Scientist: The target is 7,8-dihydroneopterin aldolase from Verrucomicrobiota: MNDMIEINDLEVHFKVGVPDEERAVAQKLLITIRLYLDFEQAASTDDLNHTIDYYRLTRDLIEWGNHREWKLIETLASHIAEWVLRDFQPARVEIQIKKFILPDTQFVGVSIERSRQ

The starting binder is a nanobody, numbered sequentially: EVQLVESGGGLVQPGGSLRLSCAASGFDFGVYLMSWVRQAPGKGLEWVAIIFSVRNSTDYVDSVKGRFTISRDNAKKSLYLQMNSLRAEDTAVYYCARGAGIYSGDGSYALGVRGQGTLVTVSS

Structure prediction before any mutation:
């Protein structure tokens, strides 16, 4: 199915980077999350219990990431996908992260896709 | 009024166990990420564990993994920390907090809404 909820370019300030000095200070990242689920029951009932509460998802993500750090944005993306699948249970999730550390490009990014088993 | 009240601290020998409790009131407990944070004598705050709001997933600082378990009971508006295999370095005041803390630019960890704390002393 292709129904999805998109959280586009969520701005966070997380500690990431391989060098210790880069990781010591939070830096801006833009995180896009695409949550794939069948909308049929939500549409027929108009009931939050049949969809994903993206307000709670984004709040918890920001709070969780503010107290953690990661060396690799690949690891951050993988951890977000694992948590989203576990707690919010979409059929499939896509995570994109943009990092703005390099001066000669607009960003370096990672993209991953994970599905429930 | 928002309140968090910790209990269950005390003196325990190394290798022992304690269970901390936190009673919450004055807010919608079940929709918040909750955390335990500790402060050892003469030290800054250190996060210990968090529990997420939707399906109770958890995260722990590496030094307590496998020994400590955070849990919640939303019907009782209560947060718990089961501490097993306690070590002297676990001696600290333990705080229950709504939400997670934030590292500031100087490396210090700060909390918003928290309780008064409960003292855990691990000593032979």
């Amino acid at each position: 199915m292709n129904d999805m909820i998109e959280i586009n370019d969520l701005e966070v300030h997380f500690k990431v980077g391989v060098p210790d000095e880069e990781r010591a200070v939070a830096q801006k990242l833009l995180i896009t999350i695409r949550l794939y689920l069948d909308f049929e029951q939500a549409a027929s009932t108009d009931d939050l219990n049949h969809t994903i509460d993206y307000y709670r998802l984004t709040r918890d993500l920001i709070e969780w990431g503010n107290h953690r750090e990661w060396k690799l944005i690949e690891t951050l993306a993988s951890h977000i996908a694992e948590w989203v699948l576990r707690d919010f249970q979409p059929a499939r999730v896509e995570i994109q992260i943009k990092k703005f550390i390099l001066p000669d490009t607009q960003f370096v990014g990672v993209s991953i896709e994970r599905s429930r088993q | 009024e928002v309140q968090l009240v910790e209990s269950g601290g005390g003196l325990v020998q190394p290798g022992g166990s304690l269970r901390l409790s936190c009673a919450a009131s004055g807010f919608d407990f079940g929709v918040y990420l909750m955390s335990w944070v500790r402060q050892a004598p003469g030290k800054g705050l250190e996060w210990v564990a968090i529990i997420f709001s939707v399906r109770n997933s958890t995260d722990y600082v590496d030094s307590v993994k496998g020994r400590f378990t955070i849990s919640r009971d939303n019907a009782k508006k209560s947060l718990y920390l089961q501490m097993n295999s306690l070590r002297a370095e676990d001696t600290a005041v333990y705080y229950c907090a709504r939400g997670a803390g934030i590292y500031s630019g100087d490396g210090s960890y700060a909390l918003g809404v928290r309780g008064q704390g409960t003292l855990v002393t691990v000593s032979s």

Colleague: All structures and outcomes here are computed rather than measured.

Scientist: Should I expect A110G in the binder to leave binding intact, or change it?

Colleague: Change it for the better, the prediction says, so this becomes the template for further edits. Neither alanine nor glycine at this CDR3 position keeps steady contact with the target, but binder A100 gains a backbone hydrogen bond to target H67. Glycine's flexibility may let the loop settle differently.

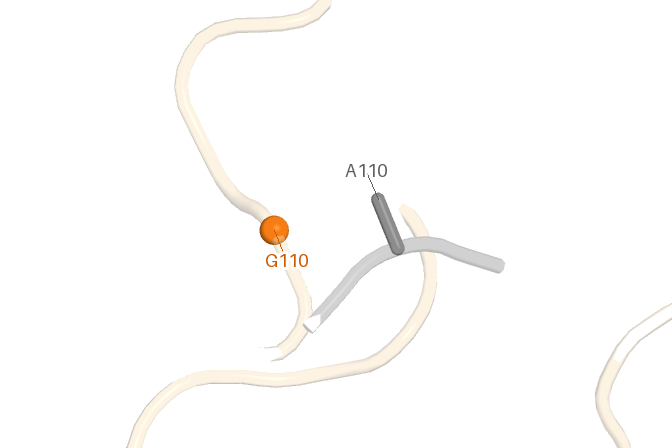
A110G, with no target residue near enough to draw; close-ups show old side chains in gray, new ones in orange and target residues in blue. These views use one predicted model apiece and draw its polar contacts as dashes; the discussion ignores those that don't recur across predictions.

Scientist: Does F52V hurt or help?

Colleague: It hurts predicted binding badly. In CDR2, F52 rests against target D60, W64 and W83, and with valine there is no reliable placement for the binder. A short, branched side chain probably cannot reach across both tryptophans as the ring does.

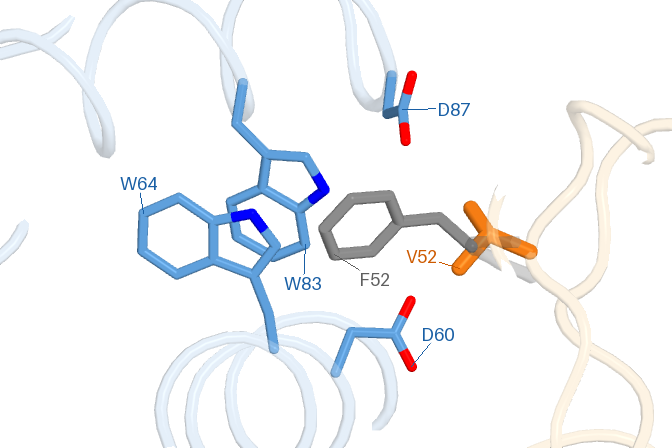
F52V with target D60, W64, W83 and D87.

Scientist: Before I put Y103D on the order sheet, does it hurt binding?

Colleague: No, it is predicted to be essentially neutral, and the template keeps tyrosine. There, this CDR3 residue lies against target K15, whereas aspartate makes no lasting contact, despite a charge that could attract lysine. That packing seems to contribute little.

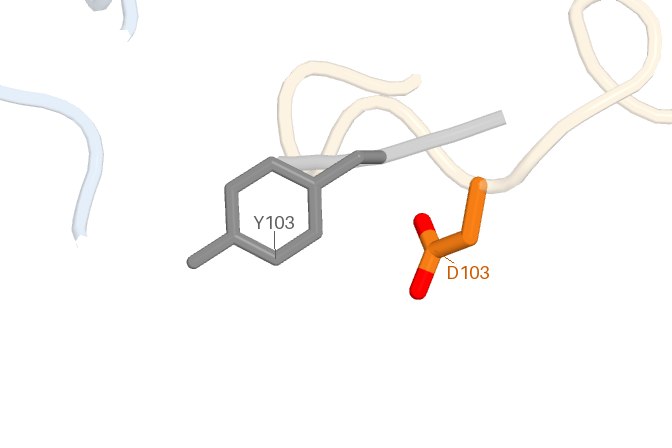
Y103D, with no target residue close enough to show.

Scientist: Is binding lower or higher after A100G/Y109G?

Colleague: Much lower, as modelled. In CDR3, position 100 keeps its backbone hydrogen bond to target E63 but loses the bond to H67, while position 109 gives up its packing against target N66. The glycines may leave the loop too flexible, though this round cannot divide the blame between them.

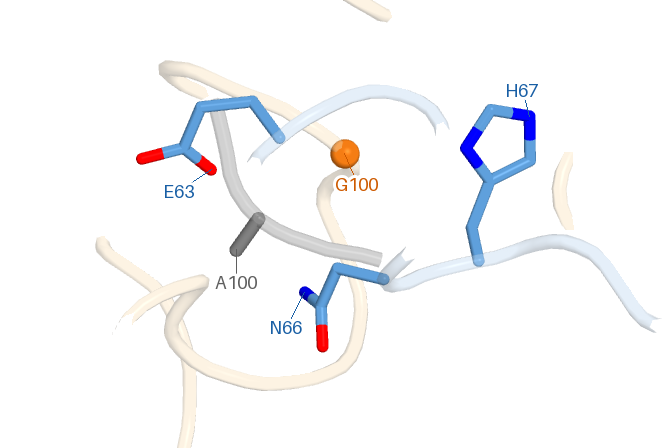
A100G with target E63, N66 and H67.

Scientist: Would you expect S57A to leave binding as it is?

Colleague: I expect a large change for the worse. S57 in CDR2 hydrogen bonds to target R86 and D87 and also nestles against that arginine. Alanine removes only the hydroxyl, yet the bound arrangement becomes uncertain, which suggests those bonds help anchor the loop.

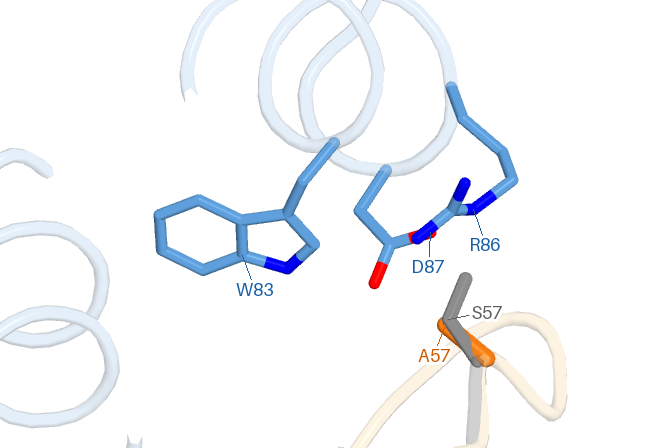
S57A with target W83, R86 and D87.

Scientist: Tell me whether G105E helps or hurts.

Colleague: It hurts, by the prediction. Neither residue at this CDR3 position holds a target contact. Elsewhere, binder Y109 picks up packing against target H67, and binder S57 loses its packing against target R86. Those indirect shifts do not clearly explain the decline.

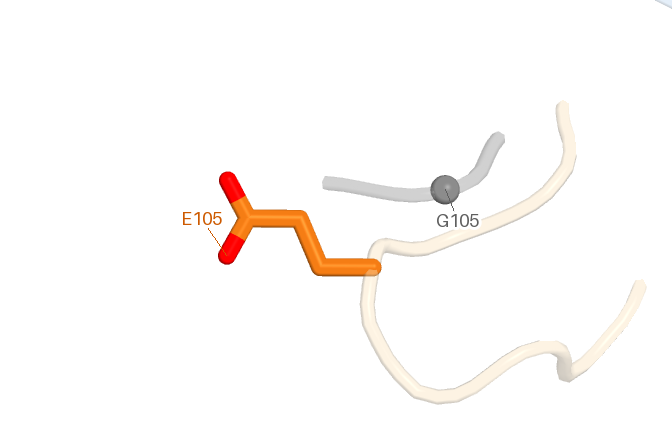
G105E, with no target residue within drawing range.

Scientist: If I order Y109F, does binding suffer?

Colleague: Yes, computed binding suffers. The tyrosine in CDR3 leans on target N66, while phenylalanine sits against target H67 instead. The hydroxyl may help position the ring on this polar patch, although it has no identified hydrogen bond to the target.

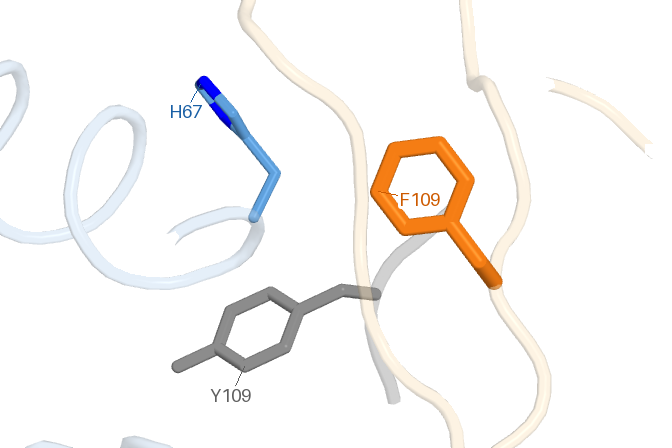
Y109F with target H67.

Scientist: Does binding come out higher or lower with L33V?

Colleague: Far lower in the prediction. L33 in CDR1 presses against target D60, and the valine variant finds no convincing way to dock. Both side chains are hydrophobic, so leucine's extra reach, or its branching farther from the backbone, probably matters.

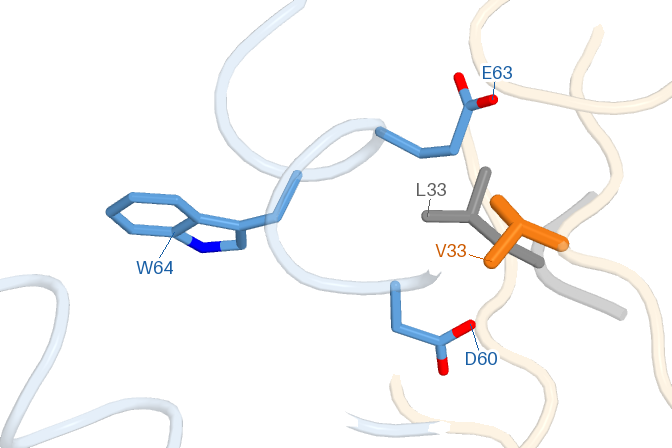
L33V with target D60, E63 and W64.

Scientist: Should I expect A100D/Y109K to preserve binding or change it?

Colleague: Predicted binding changes for the better, and both edits join A110G in the template. Within CDR3, A100's backbone bonds to target E63 and H67 give way to D100 grazing target R59 and E63. K109 only brushes target N66, where tyrosine packs.

Meanwhile, binder G101 gains a backbone hydrogen bond to target E63. Against that, binder G30 loses its backbone bond to target R56, and binder K65 comes near the similarly positive target R68. CDR3 may sit better overall, but the contacts give no clear explanation, and neither edit can take the credit alone.

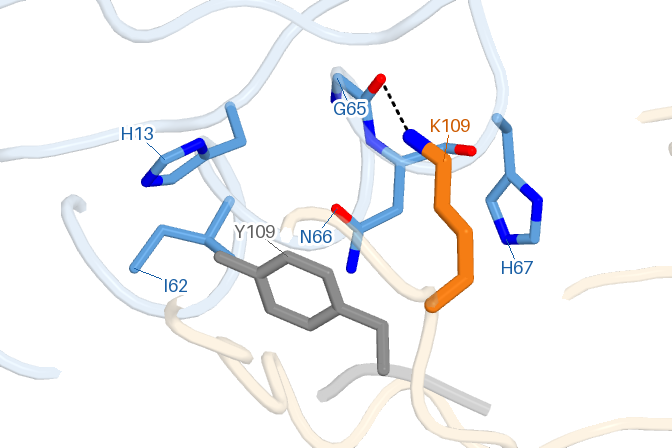
Y109K with target H13, I62, G65, N66 and H67.

Scientist: Say whether F52N/R55H hurts or helps.

Colleague: It hurts modelled binding severely, leaving no trustworthy complex. In the template's CDR2, F52 meets target D60, W64 and W83, and R55 lies along target D87 and Q89. Asparagine lacks the broad nonpolar ring, and histidine has less reach and usually less charge than arginine. Given F52V, losing the ring could be enough, so the effect of R55H stays unknown.

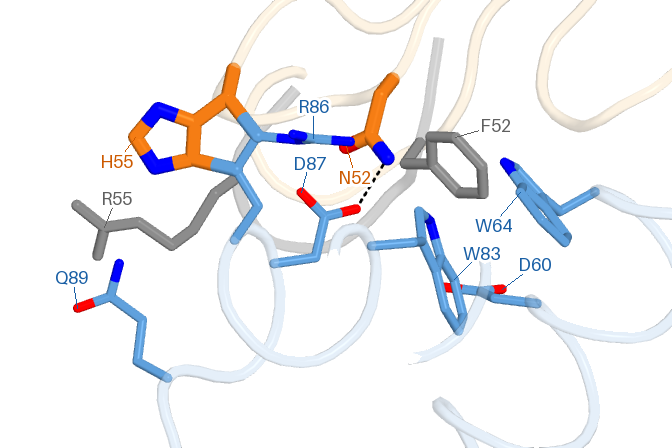
F52N/R55H with target D60, W64, W83, R86, D87 and Q89.

Scientist: Before F52W goes on the order sheet, does it cost any binding?

Colleague: Yes, the predicted cost is large. Phenylalanine's fit against target D60, W64 and W83 gives way to an uncertain placement of the whole binder. Being aromatic is apparently not enough: tryptophan may be too bulky for a space that valine underfills.

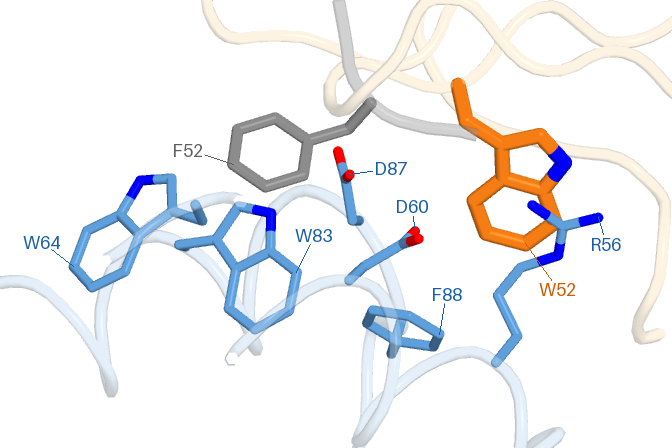
F52W with target R56, D60, W64, W83, D87 and F88.

Scientist: After N56G, is binding lower or higher?

Colleague: Higher, as computed, so the template takes this edit too. Binder N56 in CDR2 has no stable target contact, and glycine only skims target D87. Next door, however, binder S57 gains a backbone hydrogen bond to that aspartate. Binder G30 also regains its bond to target R56, though binder Y32 stops packing against target R59. Glycine allows backbone angles that other residues find costly, which may ease this turn toward the target.

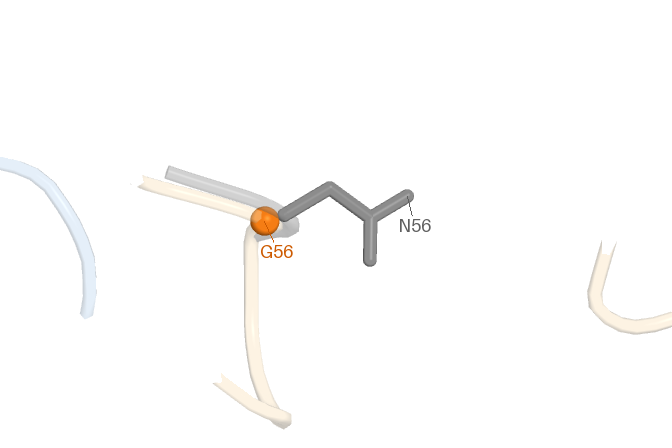
N56G, with no target residue near enough to appear.

Scientist: Is I50V a help or a hindrance?

Colleague: A hindrance to predicted binding. I50 in CDR2 spans target W64 and H67, while valine, a carbon smaller, keeps only the histidine. Binder L33 now meets target W64, and binder S35 packs and hydrogen bonds with target H67, but binder I102 loses its backbone bond to target N66. The new contacts apparently do not make up for the losses.

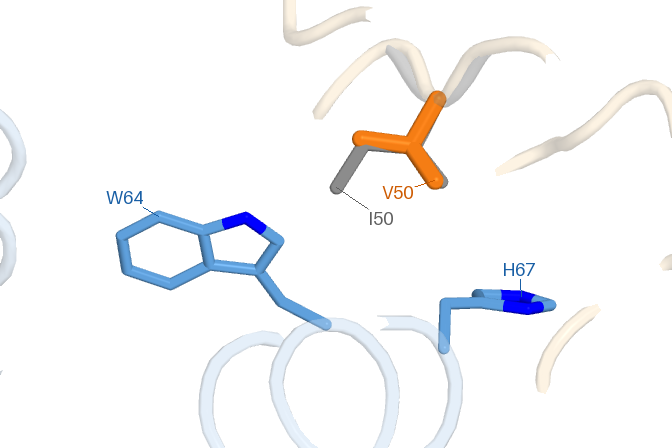
I50V with target W64 and H67.

Scientist: Suppose I order D100G. Does it hurt binding?

Colleague: Yes, expected binding falls sharply. Aspartate makes only glancing contact with target R59 and E63, and glycine even gains a backbone hydrogen bond to target H67. But its CDR3 neighbors let go: G101 and I102 lose their backbone bonds to target E63 and N66, and binder Y103 leaves target H13. Having a side chain at position 100 probably helps shape the loop, which also fits A100G/Y109G.

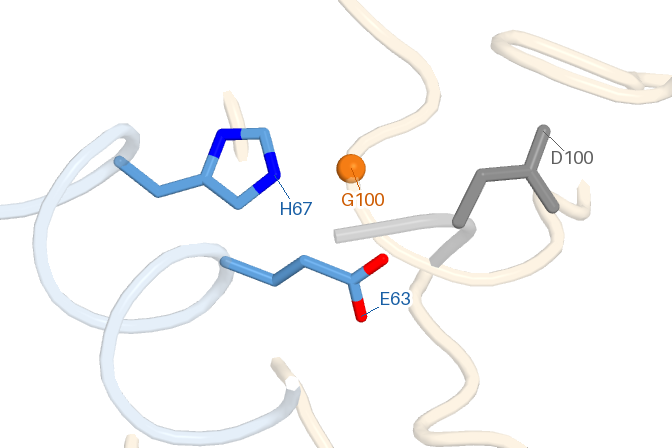
D100G with target E63 and H67.

Scientist: Does S35N raise binding or lower it?

Colleague: It lowers predicted binding greatly. S35, at the end of CDR1, hardly reaches target H67, whereas asparagine hydrogen bonds to target E63 and H67. In exchange, binder I50 comes off that histidine, and binder S53 and S57 lose backbone bonds to target D60 and D87, respectively. The larger side chain seems to make its own bonds at the expense of CDR2's fit.

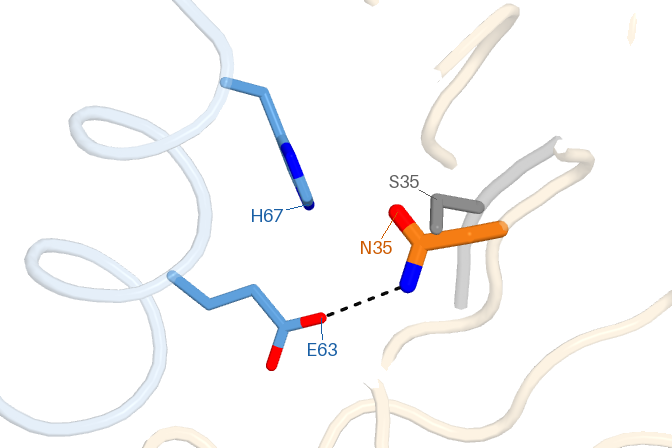
S35N with target E63 and H67.

Scientist: Should I expect binding to hold steady or shift with I50D/F52H?

Colleague: Expect a shift, much for the worse, with no dependable bound structure. These CDR2 residues together cover target W64, with I50 also reaching target H67 and F52 reaching target D60 and W83. A charged aspartate and a smaller, polar ring probably suit this largely aromatic surface poorly, although their separate effects are unresolved.

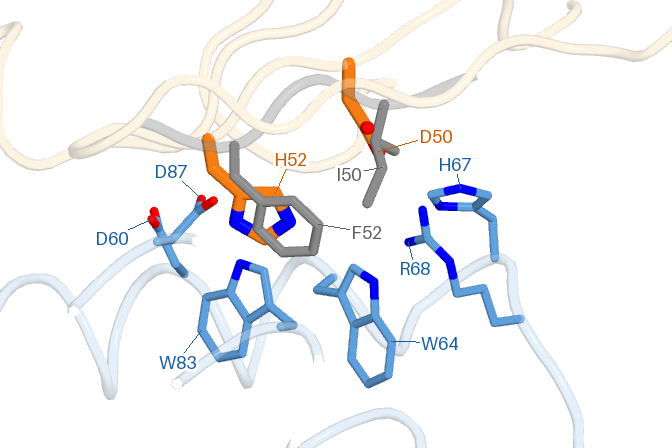
I50D/F52H with target D60, W64, H67, R68, W83 and D87.

Scientist: Which design ranks best overall?

Colleague: The one carrying N56G/A100D/Y109K/A110G. Its predicted binding is far better than the start's, and its interface is modelled with confidence. Its sequence is: EVQLVESGGGLVQPGGSLRLSCAASGFDFGVYLMSWVRQAPGKGLEWVAIIFSVRGSTDYVDSVKGRFTISRDNAKKSLYLQMNSLRAEDTAVYYCARGDGIYSGDGSKGLGVRGQGTLVTVSS

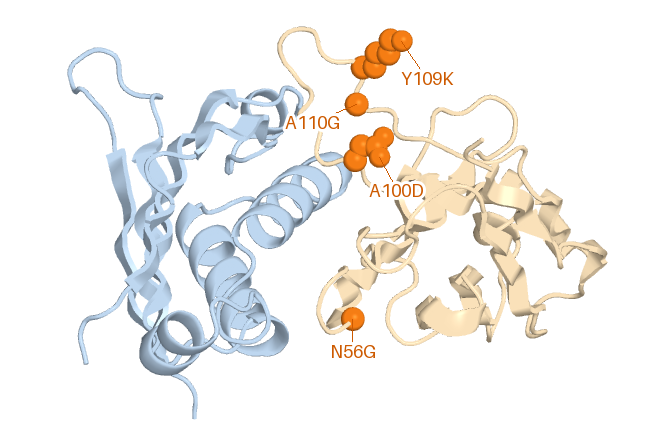
The whole final complex, with the target in pale blue, the binder in pale orange and side chains that differ from the start as orange spheres.

Scientist: So what does this target want from a binder?

Colleague: The predictions favor closely sized hydrophobic side chains against its helices: binder F52 on target D60, W64 and W83, binder I50 on target W64 and H67, and binder L33 on target D60 and E63. Beside them, they favor a small hydroxyl side chain at binder position 57, bonding to target R86 and D87.

Other contacts surround that core, though no round isolates their value. Binder S53 hydrogen bonds to target D60, binder R55 to target D87 and Q89, and binder D59 to target W64 while forming a salt bridge with target R68. Binder V31, W47 and V54 add packing.

The favored edits all sit where direct contact is light or absent, and may work by positioning the loops: glycine at binder positions 56 and 110, and D100 paired with K109. Binder position 103 tolerates aspartate in an earlier template. The predictions argue against shortening binder residues 33 or 50, resizing 52 or making it polar, removing the hydroxyl at 57, and placing glycine at 100, glutamate at 105 or phenylalanine at 109. They also disfavor asparagine at 35, where new hydrogen bonds come at the price of established contacts.